# Substitutions in an antibody Fv against a PadR-like regulator

The target was a PadR-like family transcriptional regulator from Bacillota.

Target sequence: MNELILKKYIPMTETTYYTLLALNEPRHGYAIMQFISELTQKRIQMGTGTLYTMLGRLVEDRLIKIVSQDSVKKVYHITEEGNELIKMEIDRLTHQLENGEQIYGK

Starting Fv, with VH and VL each numbered sequentially: VH: QVQLVQSGAEVKKPGSSVKVSCKASGYNILDYITEWVRQAPGQGLEWMGIIPTWDGFADYNQRFKGRVTITADESTSTAYMELSSLRSEDTAVYYCARRGGLSTNYLLLWGQGTLVTVSS VL: DIVMTQTPLSLSVTPGQPASISCRSSQSVLDGDGYTLLHWYLQKPGQSPQLLIYEVSNRASGVPDRFSGSGSGTDFTLKISRVEAEDVGVYYCMQRLEEPATFGQGTKLEIK

The two are predicted to dock like this:
């Protein structure tokens, strides 16, 4: 794992986090937006331009890859490096939750 | 040469529609994101909407409230912007513009602009 | 919508003299990945806008080094160290943090 990537993405923004979750399975851009909206019960609804800028950055950083590019649509999928990164963030969030519950009793 | 070439000036009556074309030359329009910006006479720039041309769906500035439709045609490497229910305040130069690349969000390549005049 | 406010709206400069243009945003334009999404464009008379500076301080390809950008938070500045006749036009800042993208009102630069 590249140290610059760790520094850039940990702690992870919510939009990056849910995009990587959506790409646990291969999806094209519109399907990513729909998945995130449904999963978060419309709390997170990304603009088209924002999503595609982020997808471009994630491909450039090799956290996701394009797995199908016929004449119509690009299909994205998380890479092994992306999977490693999301698991590190899930671990970080888990500890944060545990600390909060310890103090607030939830 | 890489360029965006737009359709010619149009004069329209209130209540009608206009469809402006934007042809990509020297590259495939489906490889980049195309956006639309307009400029009323003597005024600044106003963002209208975006199409990630490989995905085929578009998103719009809410100010236009369903009056604008942005599409692309792969076979002609051409984007289109249609504005309906025209009003006099829609008189403007309409630009198409392309991003620099997939990881960028600045507008790098601009069409020459299309003057649309709306008058009785 | 994020409001972008430019000052001054008009500038008249003797060739060879410096010029400075301010752009203020109604909120921070820093994204969650650490990019400050503020860009500058020049529209020369009778032409389409052209990119000058992206992400606050990066010159676009072919832009002379007499152009520089700086700033952070909500306050940004475009500077021209020595104005030349070809610099005439209207300068716009633009934010890309959220849609709709929004532009400043423009600053018209003229030669005295």
């Amino acid at each position: 794992m590249n140290e610059l990537i760790l520094k850039k993405y940990i702690p992870m923004t919510e939009t990056t986090y849910y995009t990587l979750l959506a790409l646990n399975e291969p999806r094209h851009g519109y399907a990513i937006m729909q998945f995130i909206s449904e999963l978060t019960q419309k709390r997170i609804q990304m603009g088209t331009g924002t999503l595609y800028t982020m997808l471009g950055r994630l491909v450039e950083d090799r956290l996701i890859k394009i797995v199908s590019q016929d004449s119509v649509k690009k299909v994205y999928h998380i890479t092994e490096e992306g999977n490693e990164l999301i698991k590190m963030e899930i671990d970080r969030l888990t500890h944060q939750l545990e600390n909060g519950e310890q103090i607030y009793g939830k | 040469q890489v360029q965006l070439v737009q359709s010619g000036a149009e004069v329209k009556k209130p209540g009608s529609s206009v469809k402006v074309s934007c042809k990509a030359s020297g590259y495939n329009i489906l490889d980049y994101i195309t956006e639309w910006v307009r400029q009323a006479p003597g005024q600044g720039l106003e963002w209208m909407g975006i199409i990630p041309t490989w995905d085929g769906f578009a998103d719009y500035n809410q100010r236009f409230k369903g009056r604008v439709t942005i599409t692309a045609d792969e076979s002609t490497s051409t984007a289109y912007m249609e504005l309906s229910s025209l009003r006099s305040e829609d008189t403007a130069v309409y630009y198409c513009a392309r991003r620099g690349g997939l990881s960028t969000n600045y507008l790098l390549l601009w069409g020459q602009g299309t003057l649309v005049t709306v008058s009785s | 919508d994020i409001v972008m406010t430019q000052t001054p709206l008009s500038l008249s400069v003797t060739p060879g003299q410096p010029a400075s243009i301010s752009c203020r945003s109604s909120q921070s334009v820093l994204d969650g990945d650490g990019y400050t999404l503020l860009h500058w464009y020049l529209q020369k008379p009778g032409q389409s806008p052209q990119l000058l500076i992206y992400e606050v301080s990066n010159r676009a390809s072919g832009v002379p080094d007499r152009f520089s950008g700086s700033g952070s938070g909500t306050d940004f500045t475009l500077k021209i160290s020595r104005v030349e006749a070809e610099d005439v036009g209207v300068y716009y800042c633009m934010q890309r943090l959220e849609e709709p993208a929004t532009f400043g009102q423009g600053t018209k630069l003229e030669i005295k």

All structures and binding changes described here were predicted by computation, and none was measured experimentally.

## Trial 1

VH p.Pro52Ile + VH p.Trp54Ile + VL p.Glu99Met greatly underperformed the starting design, the initial reference, in silico. VH Pro52 had rested against target Thr48 and Tyr52, VH Trp54 had covered target Tyr52 and Lys74, and VL Glu99 had hydrogen-bonded to the backbone of target Gly49. The variant could not be placed reliably, so its contacts were unknown.

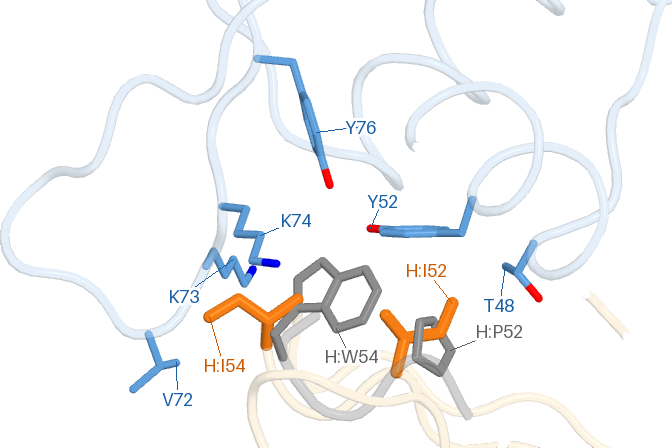
VH p.Pro52Ile + VH p.Trp54Ile near target Thr48, Tyr52 and Lys74, with old side chains gray, new ones orange and target residues blue. Throughout, dashed lines are the polar contacts of just the one model drawn; the discussion ignores those that don't recur across predictions.

## Trial 2

VH p.Pro52Tyr + VH p.Leu102Tyr + VH p.Ser103Tyr was predicted to impair binding severely. In CDR-H3, VH Leu102 had only grazed the target, while VH Ser103 had lain against target Gly56 and Arg57 and hydrogen-bonded to Glu60. No dependable binding geometry emerged; three tyrosine rings may have needed more room than was available.

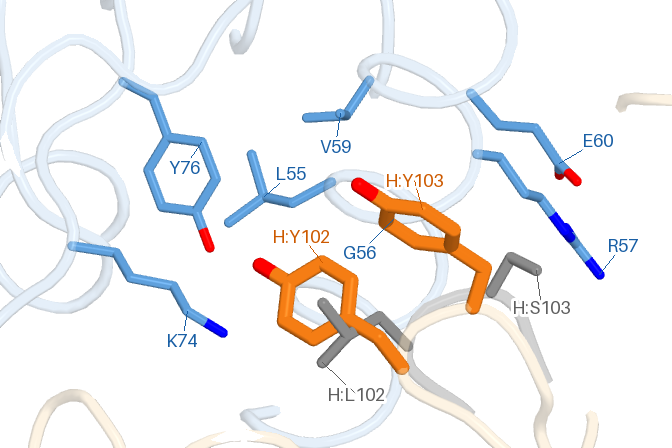
VH p.Leu102Tyr + VH p.Ser103Tyr, overlaid on the reference pose, near target Gly56, Arg57, Glu60 and Lys74.

## Trial 3

With VH p.Ile50Ser + VH p.Arg99Thr, the design underperformed in silico. VH Ile50 had contacted target Thr48, and VH Arg99 had hydrogen-bonded to target Thr53. The shorter replacements may have left the interface less well filled, but the modelled complex was too uncertain to show this.

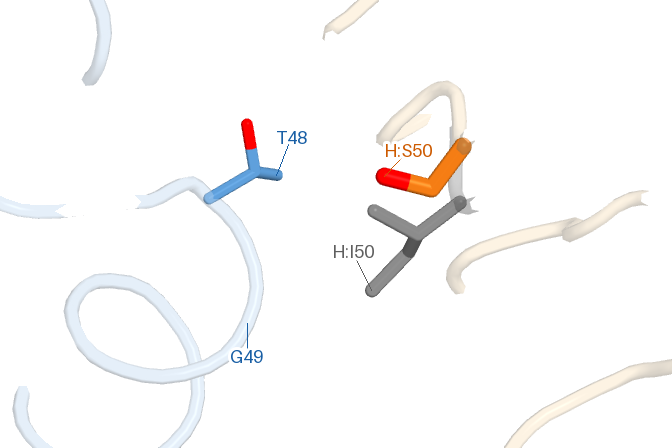
VH p.Ile50Ser beside target Thr48 and Gly49.

## Trial 4

VH p.Ile50Leu + VL p.Asp31Tyr left predicted binding essentially unchanged. The leucine kept the contact with target Thr48 and added Gly49. The tyrosine exchanged a salt bridge to target Arg57 for a hydrogen bond to Thr15, while VH Asp55 lost its bond to the target Tyr30 backbone. Gains and losses apparently balanced, and the reference stayed.

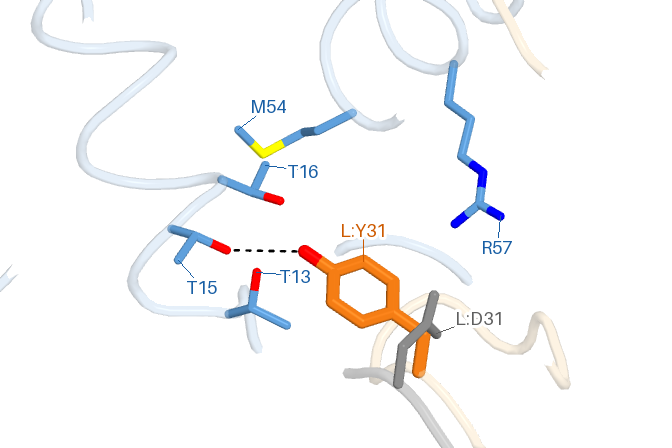
VL p.Asp31Tyr near target Thr15 and Arg57.

## Trial 5

For VH p.Leu30Lys + VL p.Glu99Arg, the prediction was strongly impaired binding. VH Leu30 had made no consistent contact, whereas VL Glu99 had engaged target Gly47 and the Gly49 backbone. An arginine side chain cannot accept hydrogen bonds as glutamate does, a plausible explanation that remained unconfirmed without a trustworthy model of the complex.

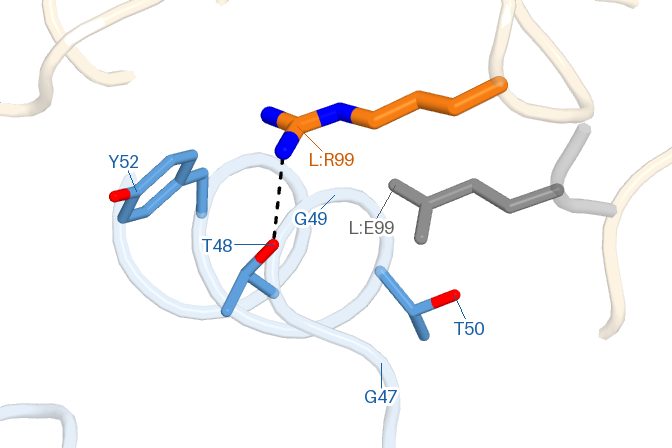
VL p.Glu99Arg beside target Gly47, Thr48 and Gly49.

## Trial 6

VH p.Pro52Tyr + VH p.Arg99Leu + VL p.Glu99Thr underperformed by a wide margin in silico. The proline had fitted against target Thr48 and Tyr52, and the arginine and glutamate had hydrogen-bonded to target Thr53 and Gly49, respectively. With three sites disturbed and the binding orientation unresolved, no single substitution could be blamed.

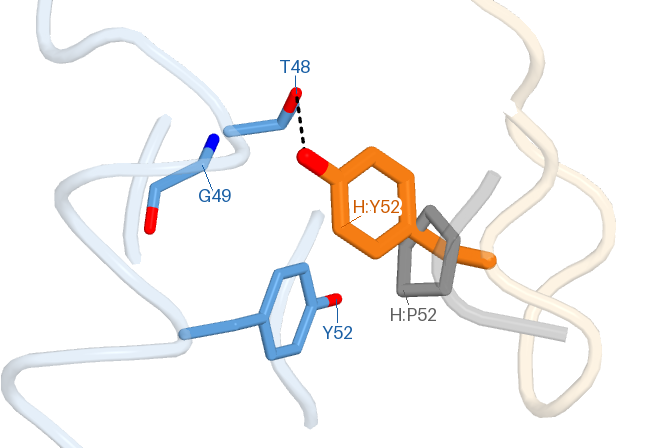
VH p.Pro52Tyr near target Thr48, Gly49 and Tyr52.

## Trial 7

VH p.Trp54Tyr + VH p.Asn105His + VL p.Asp33Asn was predicted to impair binding greatly. It shrank the ring that had covered target Tyr52 and Lys74, enlarged a residue skimming target Thr53 and Arg57, and removed the charge behind a salt bridge to Arg57. Each change was chemically modest, yet together they left the Fv without a credible placement.

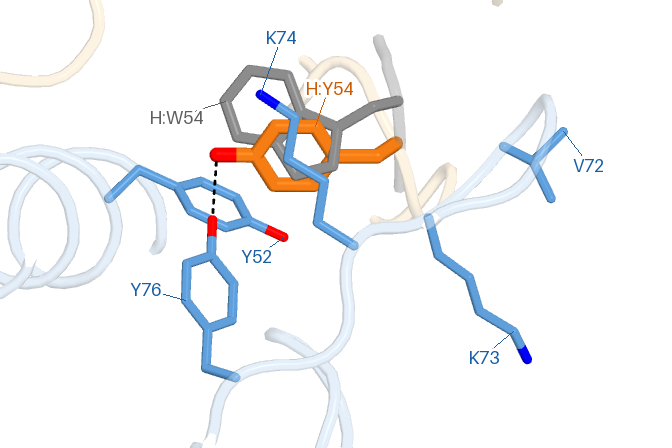
VH p.Trp54Tyr near target Tyr52, Lys73 and Lys74.

## Trial 8

VH p.Phe57Asn + VH p.Ser103Gly roughly matched the reference in silico and was not retained. The phenylalanine's packing against target Tyr30, Met33 and Thr48 dwindled to a faint Thr48 contact, and the serine's hydrogen bond to target Glu60 vanished. VH Trp54 and Asp55 also lost interactions, while VH Leu102 settled against target Gly56. The contacts did not explain why these losses were tolerated.

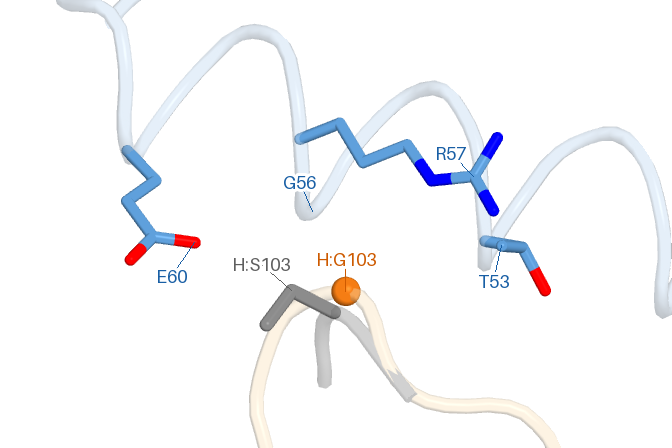
VH p.Ser103Gly beside target Gly56, Arg57 and Glu60.

## Trial 9

VH p.Pro52Val + VH p.Leu102Gln outperformed the starting design in silico and became the reference. The valine kept contact with target Tyr52 but not Thr48. The glutamine hydrogen-bonded to target Lys74, which leucine had only brushed. An amide plausibly suited that charged neighbour better, although neither substitution was tested alone.

Elsewhere, VH Ile50 lost contact with target Thr48, VH Asp55 its bond to target Tyr30, and VL Asp33 its salt bridge to target Arg57.

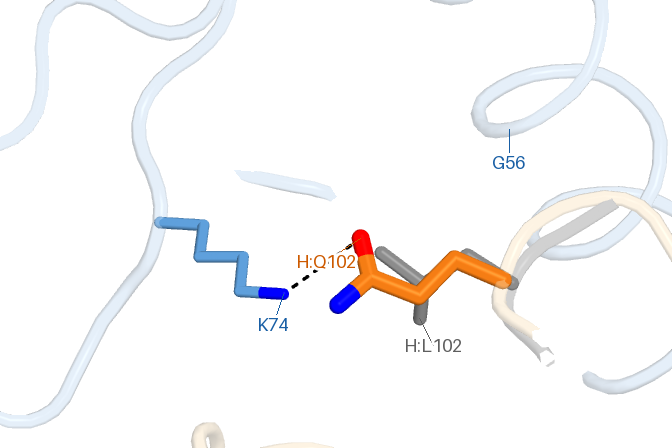
VH p.Leu102Gln near target Gly56 and Lys74.

## Trial 10

Against the new reference, VH p.Val52Ile + VL p.Asp33Glu + VL p.Glu99Met underperformed in silico. The isoleucine added contact with target Thr48, and VL Glu33 hydrogen-bonded to target Thr13 as well as the existing partner, Thr16. The methionine, however, made no lasting contact. Losing VL Glu99's hold on target Gly47 and Gly49 may have outweighed the additions.

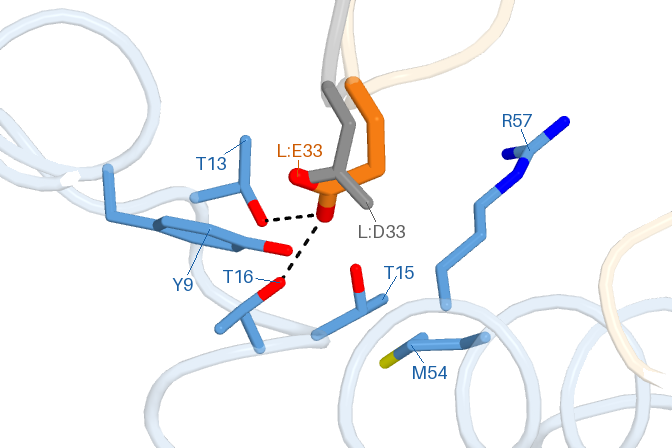
VL p.Asp33Glu near target Thr13, Thr16 and Arg57.

## Trial 11

VH p.Ile33Val + VH p.Phe57Tyr + VH p.Asn105His was predicted to impair binding. The smaller valine no longer reached target Tyr52, while the tyrosine preserved the phenylalanine's contacts and the histidine sat more firmly against target Thr53. Hydrogen bonds to target Gly49 and Thr53 also appeared elsewhere, so the contacts offered no clear explanation.

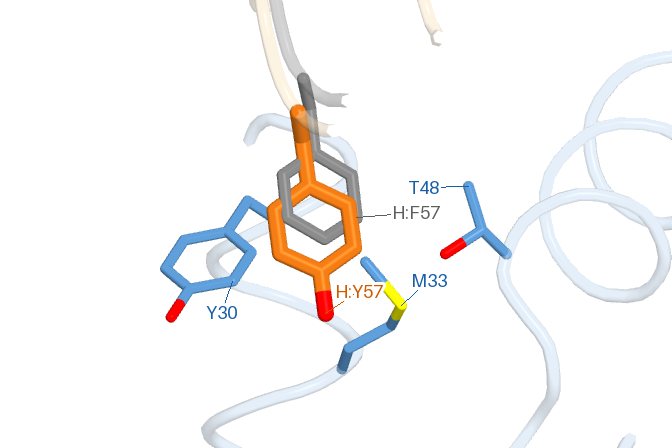
VH p.Phe57Tyr beside target Tyr30, Met33 and Thr48.

## Trial 12

VH p.Gly56Asp + VH p.Arg99Tyr was predicted to improve binding, and both substitutions entered the reference. VH position 56 had no stable contact before or after. The tyrosine gave up arginine's hydrogen bond to target Thr53 and only skimmed Gly49 and Thr53.

Elsewhere, VH Ile50 regained target Thr48, and the backbones of VL Gly32 and Leu97 bonded to target Thr13 and Thr50, respectively, although VH Gln102 lost its bond to target Lys74. The benefit may have come indirectly, from a shift in how the Fv sat.

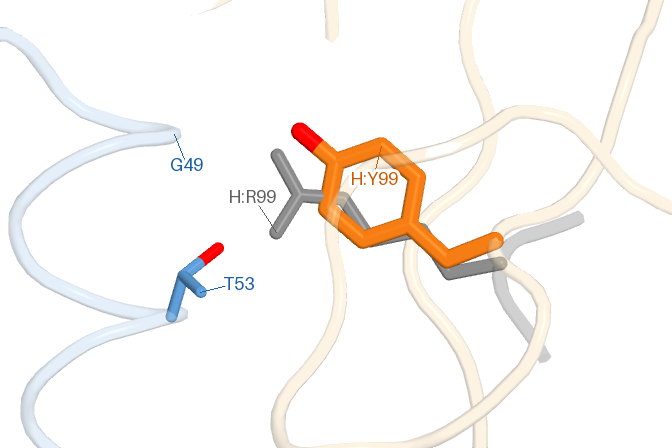
VH p.Arg99Tyr near target Gly49 and Thr53.

## Trial 13

VH p.Tyr99Asn + VL p.Asp33Leu made no appreciable difference in silico, so the reference stood. The asparagine lost tyrosine's light contacts. The leucine traded a hydrogen bond to target Thr16 for packing against target Tyr9, Thr16, Met54 and Arg57, suggesting that this patch could accommodate either a polar or a hydrophobic partner.

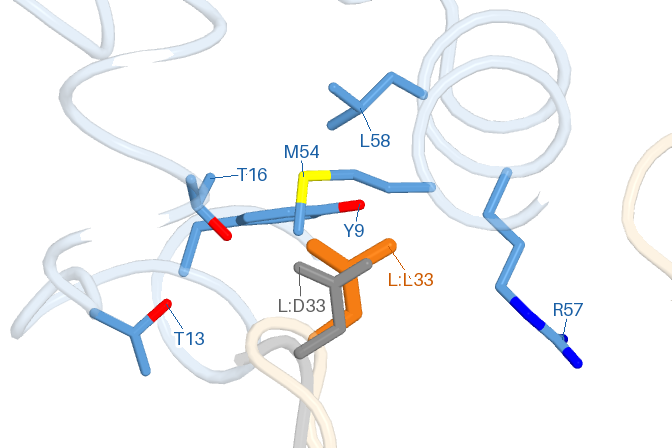
VL p.Asp33Leu among target Tyr9, Thr16, Met54 and Arg57.

## Trial 14

With VH p.Asn105Phe + VL p.Glu99Leu, predicted binding was sharply impaired. VH Asn105 had made only marginal contact with target Thr53, but VL Glu99 had bonded to the backbones of target Thr48 and Gly49. Leucine's side chain cannot do this, which may explain the decline, though the variant's placement was too doubtful to interpret.

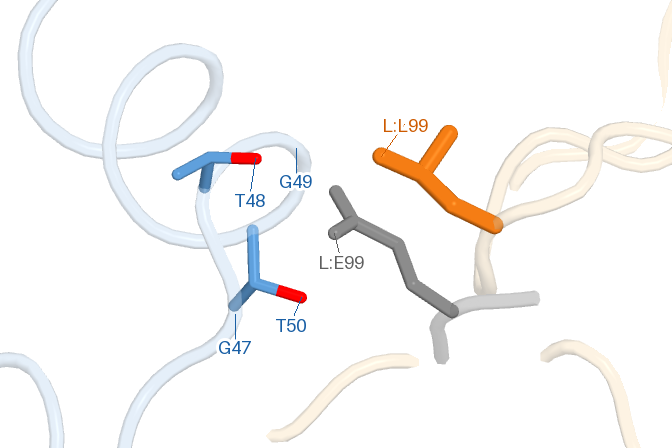
VL p.Glu99Leu beside target Gly47, Thr48, Gly49 and Thr50.

## Trial 15

VH p.Asp55Met + VL p.Arg96Gln underperformed heavily in silico. VH Asp55 had hydrogen-bonded to target Tyr52 and the backbones of Val72 and Lys74; methionine merely leaned on target His28 and Lys73. VL position 96 was peripheral before and after, making the lost polar network the likelier cause.

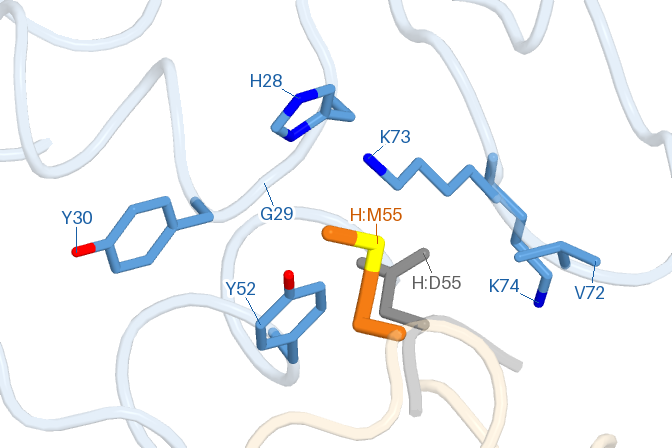
VH p.Asp55Met near target His28, Tyr52, Val72, Lys73 and Lys74.

## Trial 16

VH p.Asp55Tyr + VL p.Tyr35Asp was predicted to impair binding severely. VH Tyr55 packed broadly and made backbone hydrogen bonds but, like methionine, lacked the bond to target Tyr52. VL Asp35 formed a salt bridge with target Arg57 in place of tyrosine's packing there and its bond to target Lys8. VH Asp59 also lost its bond to target Thr48. The new contacts apparently could not replace these specific interactions.

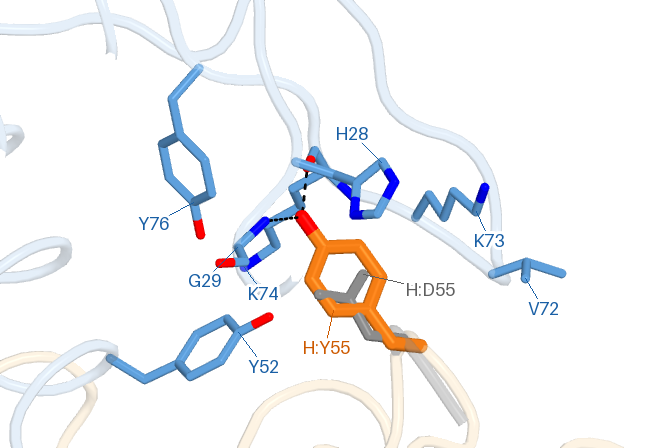
VH p.Asp55Tyr near target His28, Gly29, Tyr52 and Lys74.

## Trial 17

VH p.Gly100Ala + VH p.Asn105Met + VL p.Arg96Met outperformed the reference in silico and replaced it. Where asparagine had grazed target Thr53, VH Met105 lay across target Gly49, Thr50 and Thr53. VH Ala100 and VL Met96 made little or no contact, so this flexible, nonpolar packing was a plausible contributor, though never isolated.

VL Asp33 gained hydrogen bonds to target Thr13 and Thr15, and VL Glu99 gained one to target Thr48 as VH Asp59 lost its own.

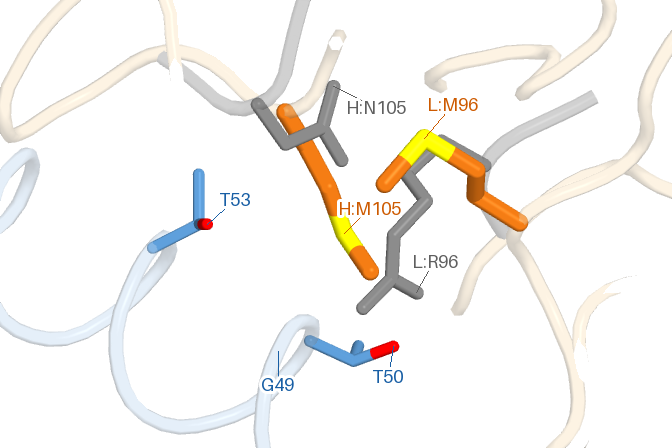
VH p.Asn105Met + VL p.Arg96Met near target Gly49, Thr50 and Thr53.

## The resulting design and what the predictions favored

The best design came from trial 17 and greatly outperformed the start in silico. It carried p.Pro52Val + p.Gly56Asp + p.Arg99Tyr + p.Gly100Ala + p.Leu102Gln + p.Asn105Met in VH and p.Arg96Met in VL, and its interface was modelled with confidence.

Final sequence: VH: QVQLVQSGAEVKKPGSSVKVSCKASGYNILDYITEWVRQAPGQGLEWMGIIVTWDDFADYNQRFKGRVTITADESTSTAYMELSSLRSEDTAVYYCARYAGQSTMYLLLWGQGTLVTVSS VL: DIVMTQTPLSLSVTPGQPASISCRSSQSVLDGDGYTLLHWYLQKPGQSPQLLIYEVSNRASGVPDRFSGSGSGTDFTLKISRVEAEDVGVYYCMQMLEEPATFGQGTKLEIK

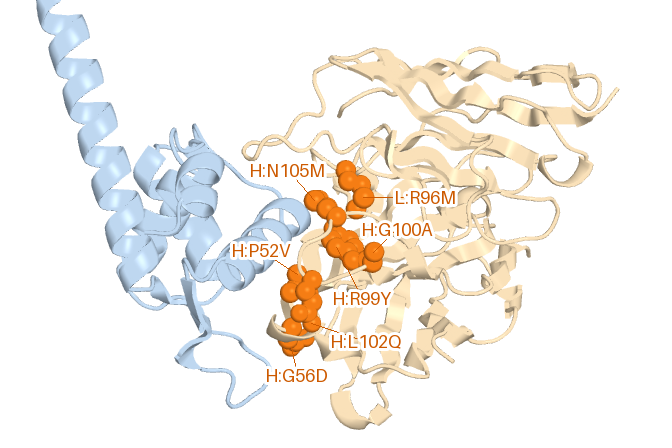
The final complex, with the target pale blue, the binder pale orange and side chains that differ from the start as orange spheres.

Around target Tyr52, the predictions favored a compact valine at VH 52, a broad tryptophan ring at VH 54 and a hydrogen-bonding aspartate at VH 55. Along target Thr48 to Thr53, they favored nonpolar packing from VH Ile50 and Met105, with a hydrogen-bond acceptor in VL Glu99. VH Phe57 covered target Tyr30 and Met33, VH Ser103 and VL Tyr35 met target Arg57, and VL Asp33 bonded to target Thr13, Thr15 and Thr16. Of these, VH 57, VH 103 and VL 33 tolerated different chemistry in some combinations.

The predictions argued against replacing VL Glu99, VH Trp54 or VH Asp55, and against isoleucine or tyrosine at VH 52. Every such variant underperformed, although each also carried other substitutions. Overall, they favored keeping these aromatic and acidic anchors while adjusting the loosely engaged CDR-H3 positions nearby.